The target was a WYL domain-containing protein from Bacillota.

Target sequence: MKILNEPVDMIAIFYKESGKIKPFKFRYKDTSVRVEKISKIYEEKLAGNKRIVFVCIHNGKDIYELKYEVDTCRWFLFKK

Starting nanobody, numbered sequentially rather than by an antibody scheme: EVQLVESGGGLVQPGGSLRLSCAASGGISKFNVRGWFRQAPGKEREFVAAIDLNDGDTAYADSVKGRFTISADNSKNTAYLQMNSLKPEDTAVYYCAKLYFSGRKDWGQGTLVTVSS

A model of the two together, with the target as the first chain:
Amino acid sequence: MKILNEPVDMIAIFYKESGKIKPFKFRYKDTSVRVEKISKIYEEKLAGNKRIVFVCIHNGKDIYELKYEVDTCRWFLFKK
Amino acid sequence: EVQLVESGGGLVQPGGSLRLSCAASGGISKFNVRGWFRQAPGKEREFVAAIDLNDGDTAYADSVKGRFTISADNSKNTAYLQMNSLKPEDTAVYYCAKLYFSGRKDWGQGTLVTVSS
């Protein structure tokens, strides 16, 4: 199933001193999904908006991305 | 509306241990995530640890990994923070919170932990 730029609700931890952000759980279609493993974190811009991208691995094989849009404080899900 | 009551704070020497408790009033919830935060004098409140009482998933601040353990007793709607190998830097008021997907938090009153000779 392909998911592009789907808004999600997120429970995340923001570390004040380091600026680190740790997504913990998100809600997708009324189901809570634990963020199990983050393999890569990088930044991108979309139409001038900074996004922090978390490349996540589920069950050791399934790759998805969570993108945090810094200016709006919104989270988006991407799965190919 | 959830009420949160922290207990277990106190004065302890460096290298010592304390166990904090956070009891919540309220019914069973499909999403029951409890967090511990702390606030040292002159600093902003910072994350320490979190647990989902329904499935046991945990998260920790890097500064406490290996020293602190968060646990829960779902039947008592209570989260615990076992703090080992305490350092003077751990001195703070420790707050329990219930975390919501909306970004809202319900806070307890706090319990003071002092690590000093």

All structures and outcomes described here were computed, and none was measured.

The first mutant carried L99→E in the binder's CDR3. The starting design had no reliably modelled position on the target, so no contacts could be assigned to L99. The mutant ranked lower. It could not be placed reliably either, which left no structural explanation for the cost of exchanging a hydrophobic side chain for an acid. The starting sequence remained the working design.

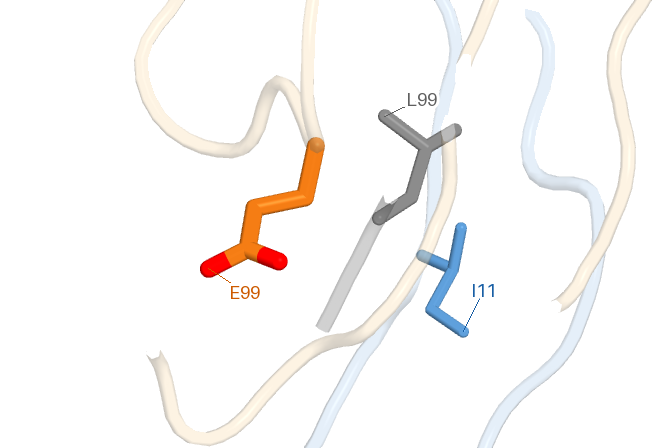
Binder L99→E is shown with target I11, with the old side chain in gray, the new one in orange and the target in blue. Each close-up shows one of several predicted models, with close polar atoms joined by dashes; the description keeps to bonds found in a majority of the models.

The second mutant introduced A59→I in CDR2, where the alanine likewise had no assignable contacts. Predicted binding was greatly improved. The nanobody now took up a well-defined position, with I59 against target K22 and F24. The larger, branched side chain probably supplied a hydrophobic surface that could reach both the phenyl ring and the aliphatic stem of the lysine. This mutant became the working design.

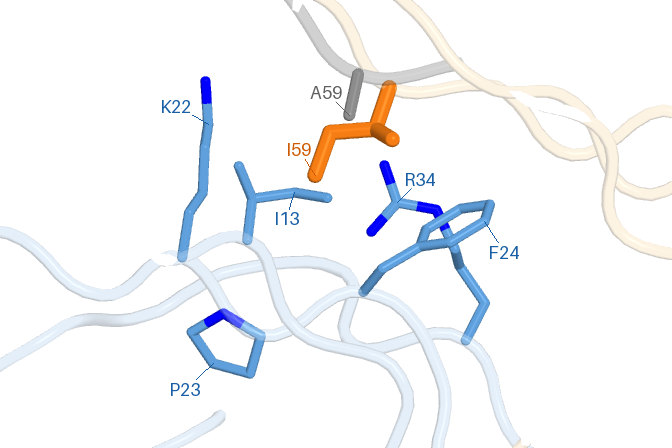
Binder A59→I is shown with target I13, K22, P23, F24 and R34.

The third mutant combined D52→E and D57→Q in CDR2 with F101→S in CDR3. Both aspartates had formed salt bridges with target K25, and D57 also lay against target F24 and R34. F101 had covered target D9, M10, I11, K25, F26 and R27. Predicted binding was essentially unchanged. Both salt bridges disappeared, although E52 still touched target K25 and Q57 made hydrogen bonds to that lysine and to the backbone of target F24. S101 reached only target D9, while binder F31 gained contact with target D9 and I11. The new interactions may have offset the losses, and the substitutions were not kept.

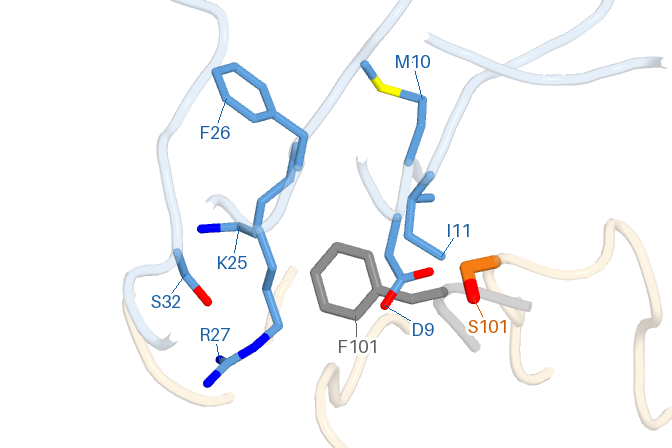
Binder F101→S is shown with target D9, M10, I11, K25, F26, R27 and S32.

In the fourth mutant, D52→G accompanied L99→R and F101→M. In the working design, D52 paired with target K25, L99 rested on target I11, and F101 spanned the patch around target I11 and F26. This mutant scored far below the working design and could no longer be placed with confidence. Losing a salt bridge, putting a charge beside an isoleucine and removing an aromatic ring were all plausible causes, but their effects could not be separated.

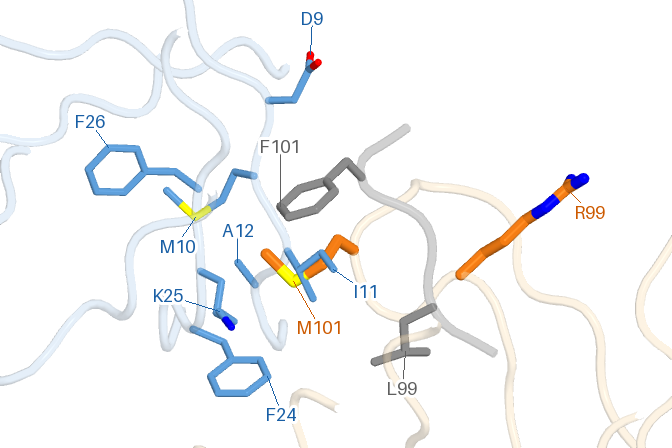
Binder F101→M and L99→R are overlaid on the working design's pose, with target D9 to A12 and F24 to F26.

The fifth mutant made the single substitution F101→W, at the ring that lay across target D9 to I11 and K25 to R27. The modelled interaction got stronger. W101 retained all of those partners and also reached target S32, while binder F31 shifted from target R27 and S32 to I11. The broader indole probably covered this patch more fully, since the nonpolar parts of even charged residues can support a flat ring. W101 was carried forward.

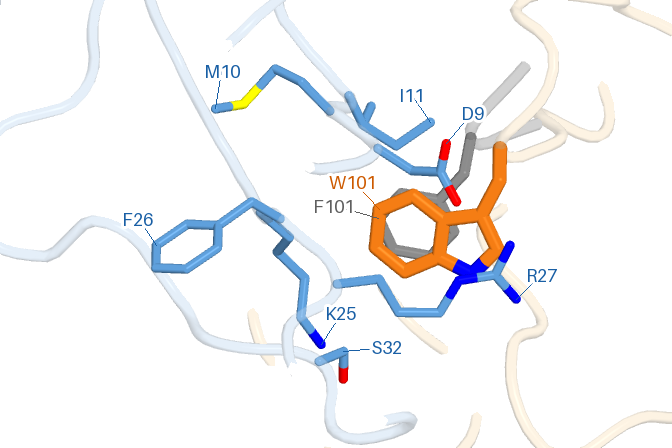
Binder F101→W is shown with target D9 to I11, K25 to R27 and S32.

The sixth mutant carried T58→S in CDR2, where the threonine had made a hydrogen bond to target R34 through its backbone. Predicted affinity stayed about the same. Serine made the same bond, suggesting that the threonine's methyl group contributed little. The working design kept T58.

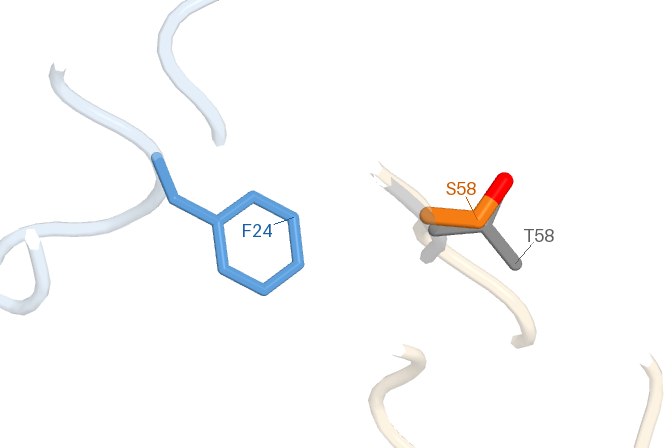
Binder T58→S is shown with target F24.

The seventh mutant joined F31→R in CDR1 to A50→G and D57→Y in CDR2. F31 had touched target I11, and A50 had only grazed target F24. D57 had contacted target F24, K25 and R34, forming a salt bridge with the lysine. Predicted binding was sharply reduced, and no dependable arrangement of the complex emerged. Removing an acid and adding an arginine may have been unfavorable against a site rich in basic residues, although no single substitution could be blamed.

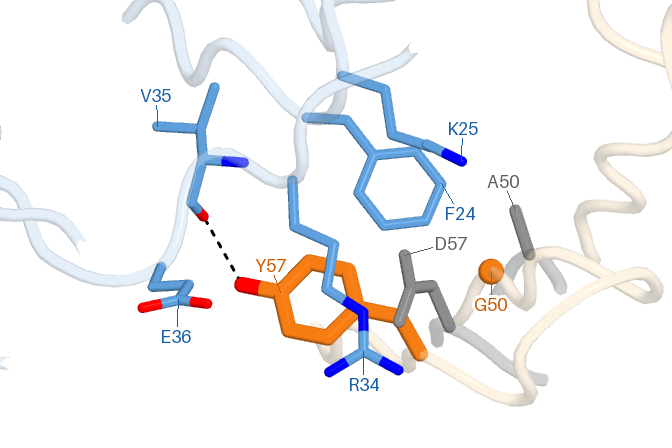
Binder D57→Y and A50→G are shown with target F24, K25, R34, V35 and E36.

The eighth mutant, D55→E, lengthened another CDR2 acid that formed a salt bridge with target K25. It ranked about level with the working design. E55 preserved the bridge, so the flexible lysine apparently accommodated a carboxylate on either length of side chain. D55 was retained.

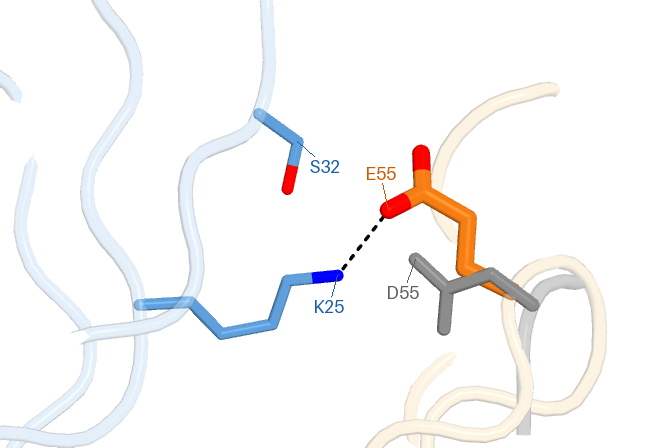
Binder D55→E is shown with target K25 and S32.

The ninth mutant introduced L99→I, at a residue that by then made only marginal contact with target I11. There was no appreciable change in predicted binding. I99 sat more fully against target I11, and binder I59 gained contact with target I13, but neither brought a clear benefit. The two aliphatic isomers seemed to serve equally well, and L99 stayed.

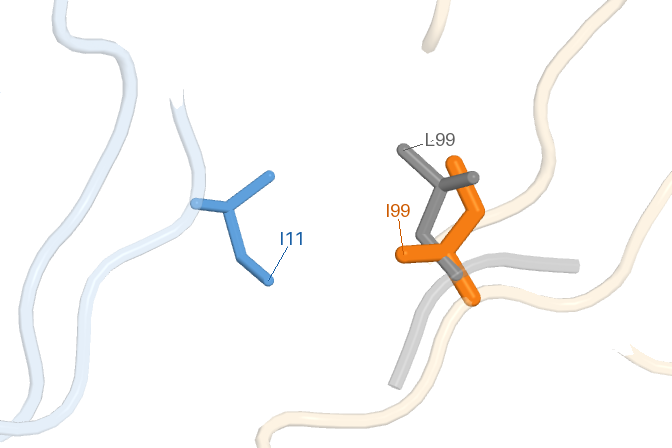
Binder L99→I is shown with target I11.

In the tenth mutant, W101→I replaced the indole that covered target D9 to I11, K25 to R27 and S32. Predicted affinity was lower. I101 touched only target D9, and binder D62 lost its salt bridges to target K20 and K22. Binder F31 gained contact with target F26 and R27, as did binder F47 with target Y15. These rearrangements evidently did not make up for the broad coverage of the tryptophan, which remained in the working design.

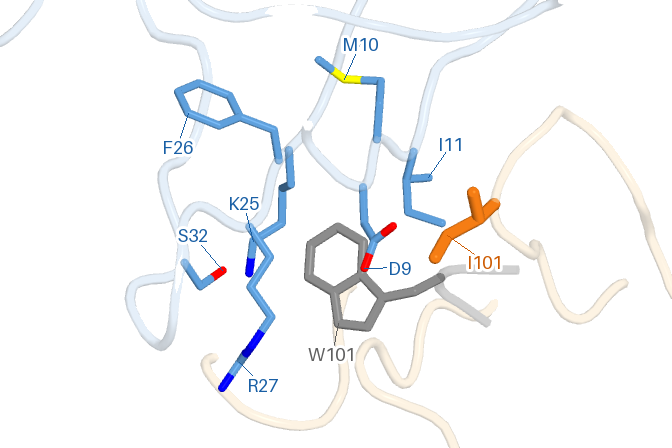
Binder W101→I is shown with target D9 to I11, K25 to R27 and S32.

The eleventh mutant combined D52→Q, I59→Y and W101→Y. D52 had paired with target K25, I59 had rested on target K22 and F24, and W101 had occupied its broad patch. The mutant ranked far lower, and its position on the target became uncertain. Glutamine could not form the salt bridge, and tyrosine may have been too bulky at position 59 or a poorer fit than tryptophan at 101. The combination did not reveal which mattered most.

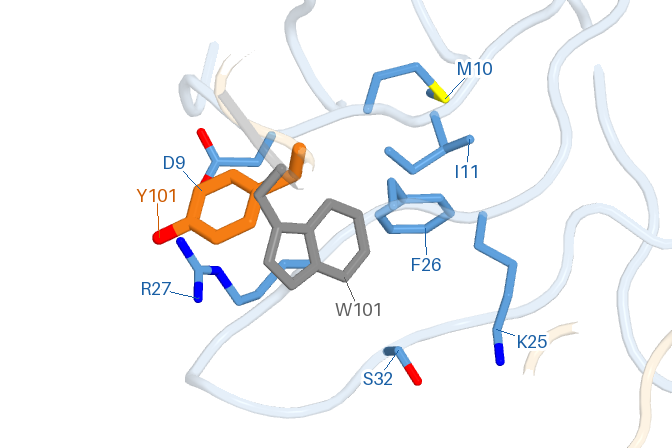
Binder W101→Y is overlaid on the working design's pose, with target D9 to I11, K25 to R27 and S32.

The twelfth mutant changed one residue in each CDR, with V33→F, D52→E and S102→G. V33 had just brushed target F24, D52 had formed its salt bridge with target K25, and S102 had no consistent partner. This mutant scored above the working design. F33 lay against target I11, F24 and K25. E52 kept the bridge, added close contact with the lysine and made a hydrogen bond to target S32. The backbone of G102 formed a hydrogen bond with that of target M10, and binder F31 moved from target I11 to R27, D30 and T31.

The phenyl ring may have filled space that valine left open, the longer acid may have reached farther, and glycine may have let CDR3 approach the target strand. None could be credited alone, and all three were carried forward.

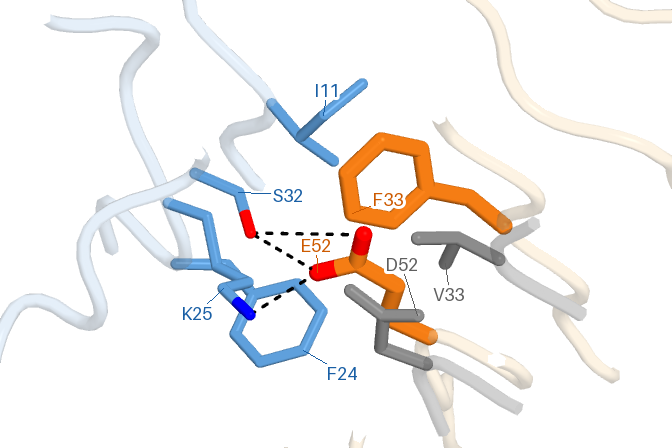
Binder D52→E and V33→F are shown with target I11, F24, K25 and S32.

The thirteenth mutant carried W101→H, where the tryptophan still contacted target D9 to I11, K25 to R27 and S32. The modelled interaction got much weaker, and no trustworthy contacts could be assigned. Histidine is aromatic but smaller and more polar, so it probably could not supply the nonpolar surface on which this design relied. W101 was kept.

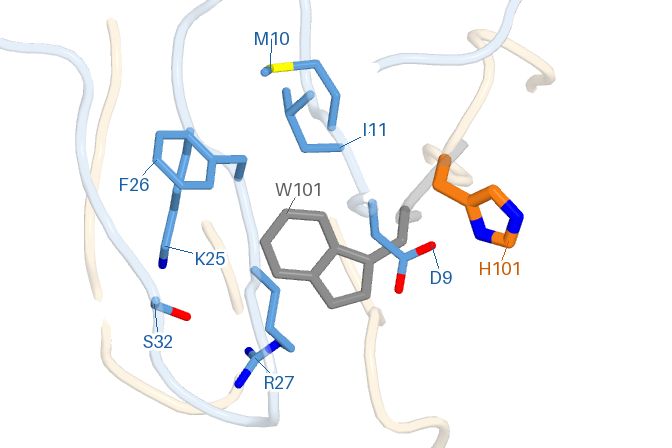
Binder W101→H is shown with target D9 to I11, K25 to R27 and S32.

The fourteenth mutant introduced T58→D, at the residue whose backbone made a hydrogen bond to target R34. Predicted affinity was higher. D58 showed the same backbone bond and nothing new, so the contacts did not explain the gain. The substitution entered the working design.

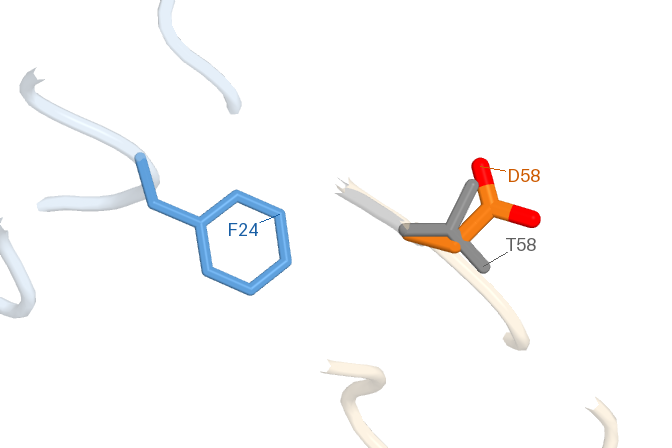
Binder T58→D is shown with target F24.

The fifteenth mutant, D58→N, exchanged that acid for its neutral amide; the aspartate's only contact had been the backbone bond to target R34. Predicted binding was effectively unchanged. The bond persisted, and the similar performance of asparagine argued against charge as the source of aspartate's advantage. Their shared shape may have suited the local backbone better than threonine or serine did. D58 stayed in place.

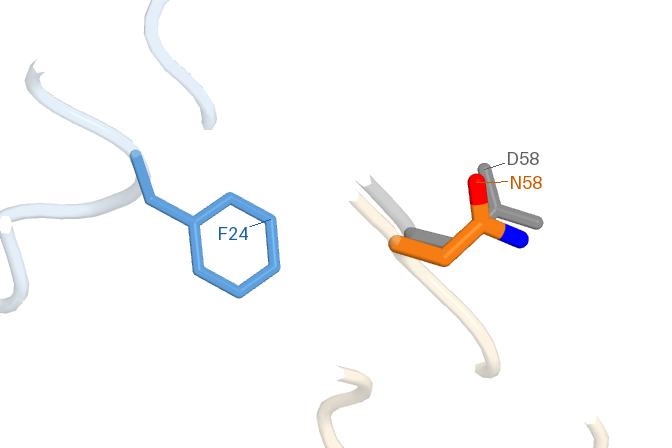
Binder D58→N is shown with target F24.

The sixteenth mutant carried D55→Y, replacing an acid paired with target K25. It ranked far below the working design. Y55 found no consistent partner, and binder L99 lost contact with target I11. Because glutamate had been tolerated here, loss of the carboxylate was a likely cause, although the bulk of the ring may also have contributed. The substitution was discarded.

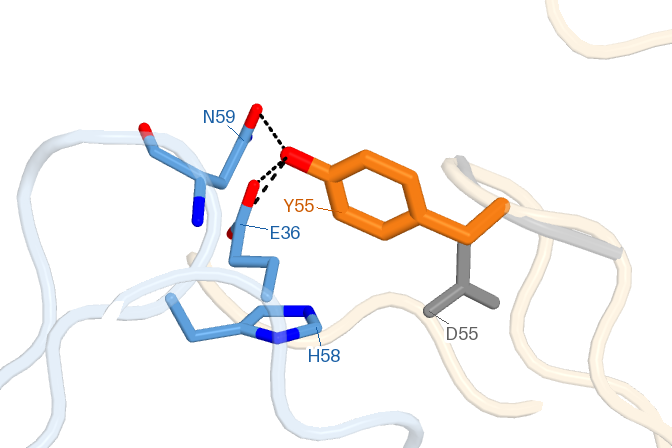
Binder D55→Y is shown with target E36, H58 and N59, with the earlier binder overlaid on the mutant's pose.

The best design overall was the fourteenth mutant, which carried V33→F, D52→E, T58→D, A59→I, F101→W and S102→G. It ranked far higher than the starting nanobody and had a confidently predicted interface.

Final sequence: EVQLVESGGGLVQPGGSLRLSCAASGGISKFNFRGWFRQAPGKEREFVAAIELNDGDDIYADSVKGRFTISADNSKNTAYLQMNSLKPEDTAVYYCAKLYWGGRKDWGQGTLVTVSS

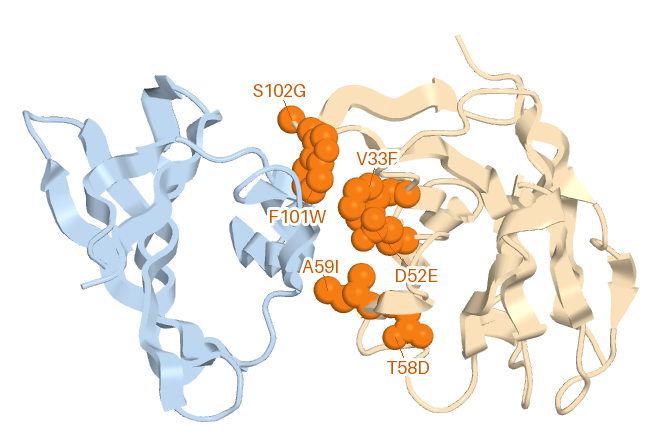
The whole final complex is shown with the target in pale blue, the binder in pale orange and the side chains that differ from the start as orange spheres.

The predictions favored a binder that covered the target's strands with hydrophobic side chains and met its lysines with acids. The clearest preferences were isoleucine at binder position 59, against target K22 and F24, and tryptophan at 101, across the patch around target I11 and F26. Leucine and isoleucine both served at 99. Binder F33, E52 and G102 were favored as a group, and position 58 did best with aspartate or asparagine. Binder E52, D55 and D57 surrounded target K25, with either acid accepted at 55. In the binder's framework, E44 paired with target K16 and D62 with target K20 and K22, although neither was varied.

The predictions disfavored replacing the binder's W101 with isoleucine or histidine, or its D55 with tyrosine. They also strongly disfavored combinations that removed an acid facing target K25 while altering hydrophobic contacts. The one such combination that broke even retained an acid at 52 and offered a hydrogen-bonding glutamine at 57.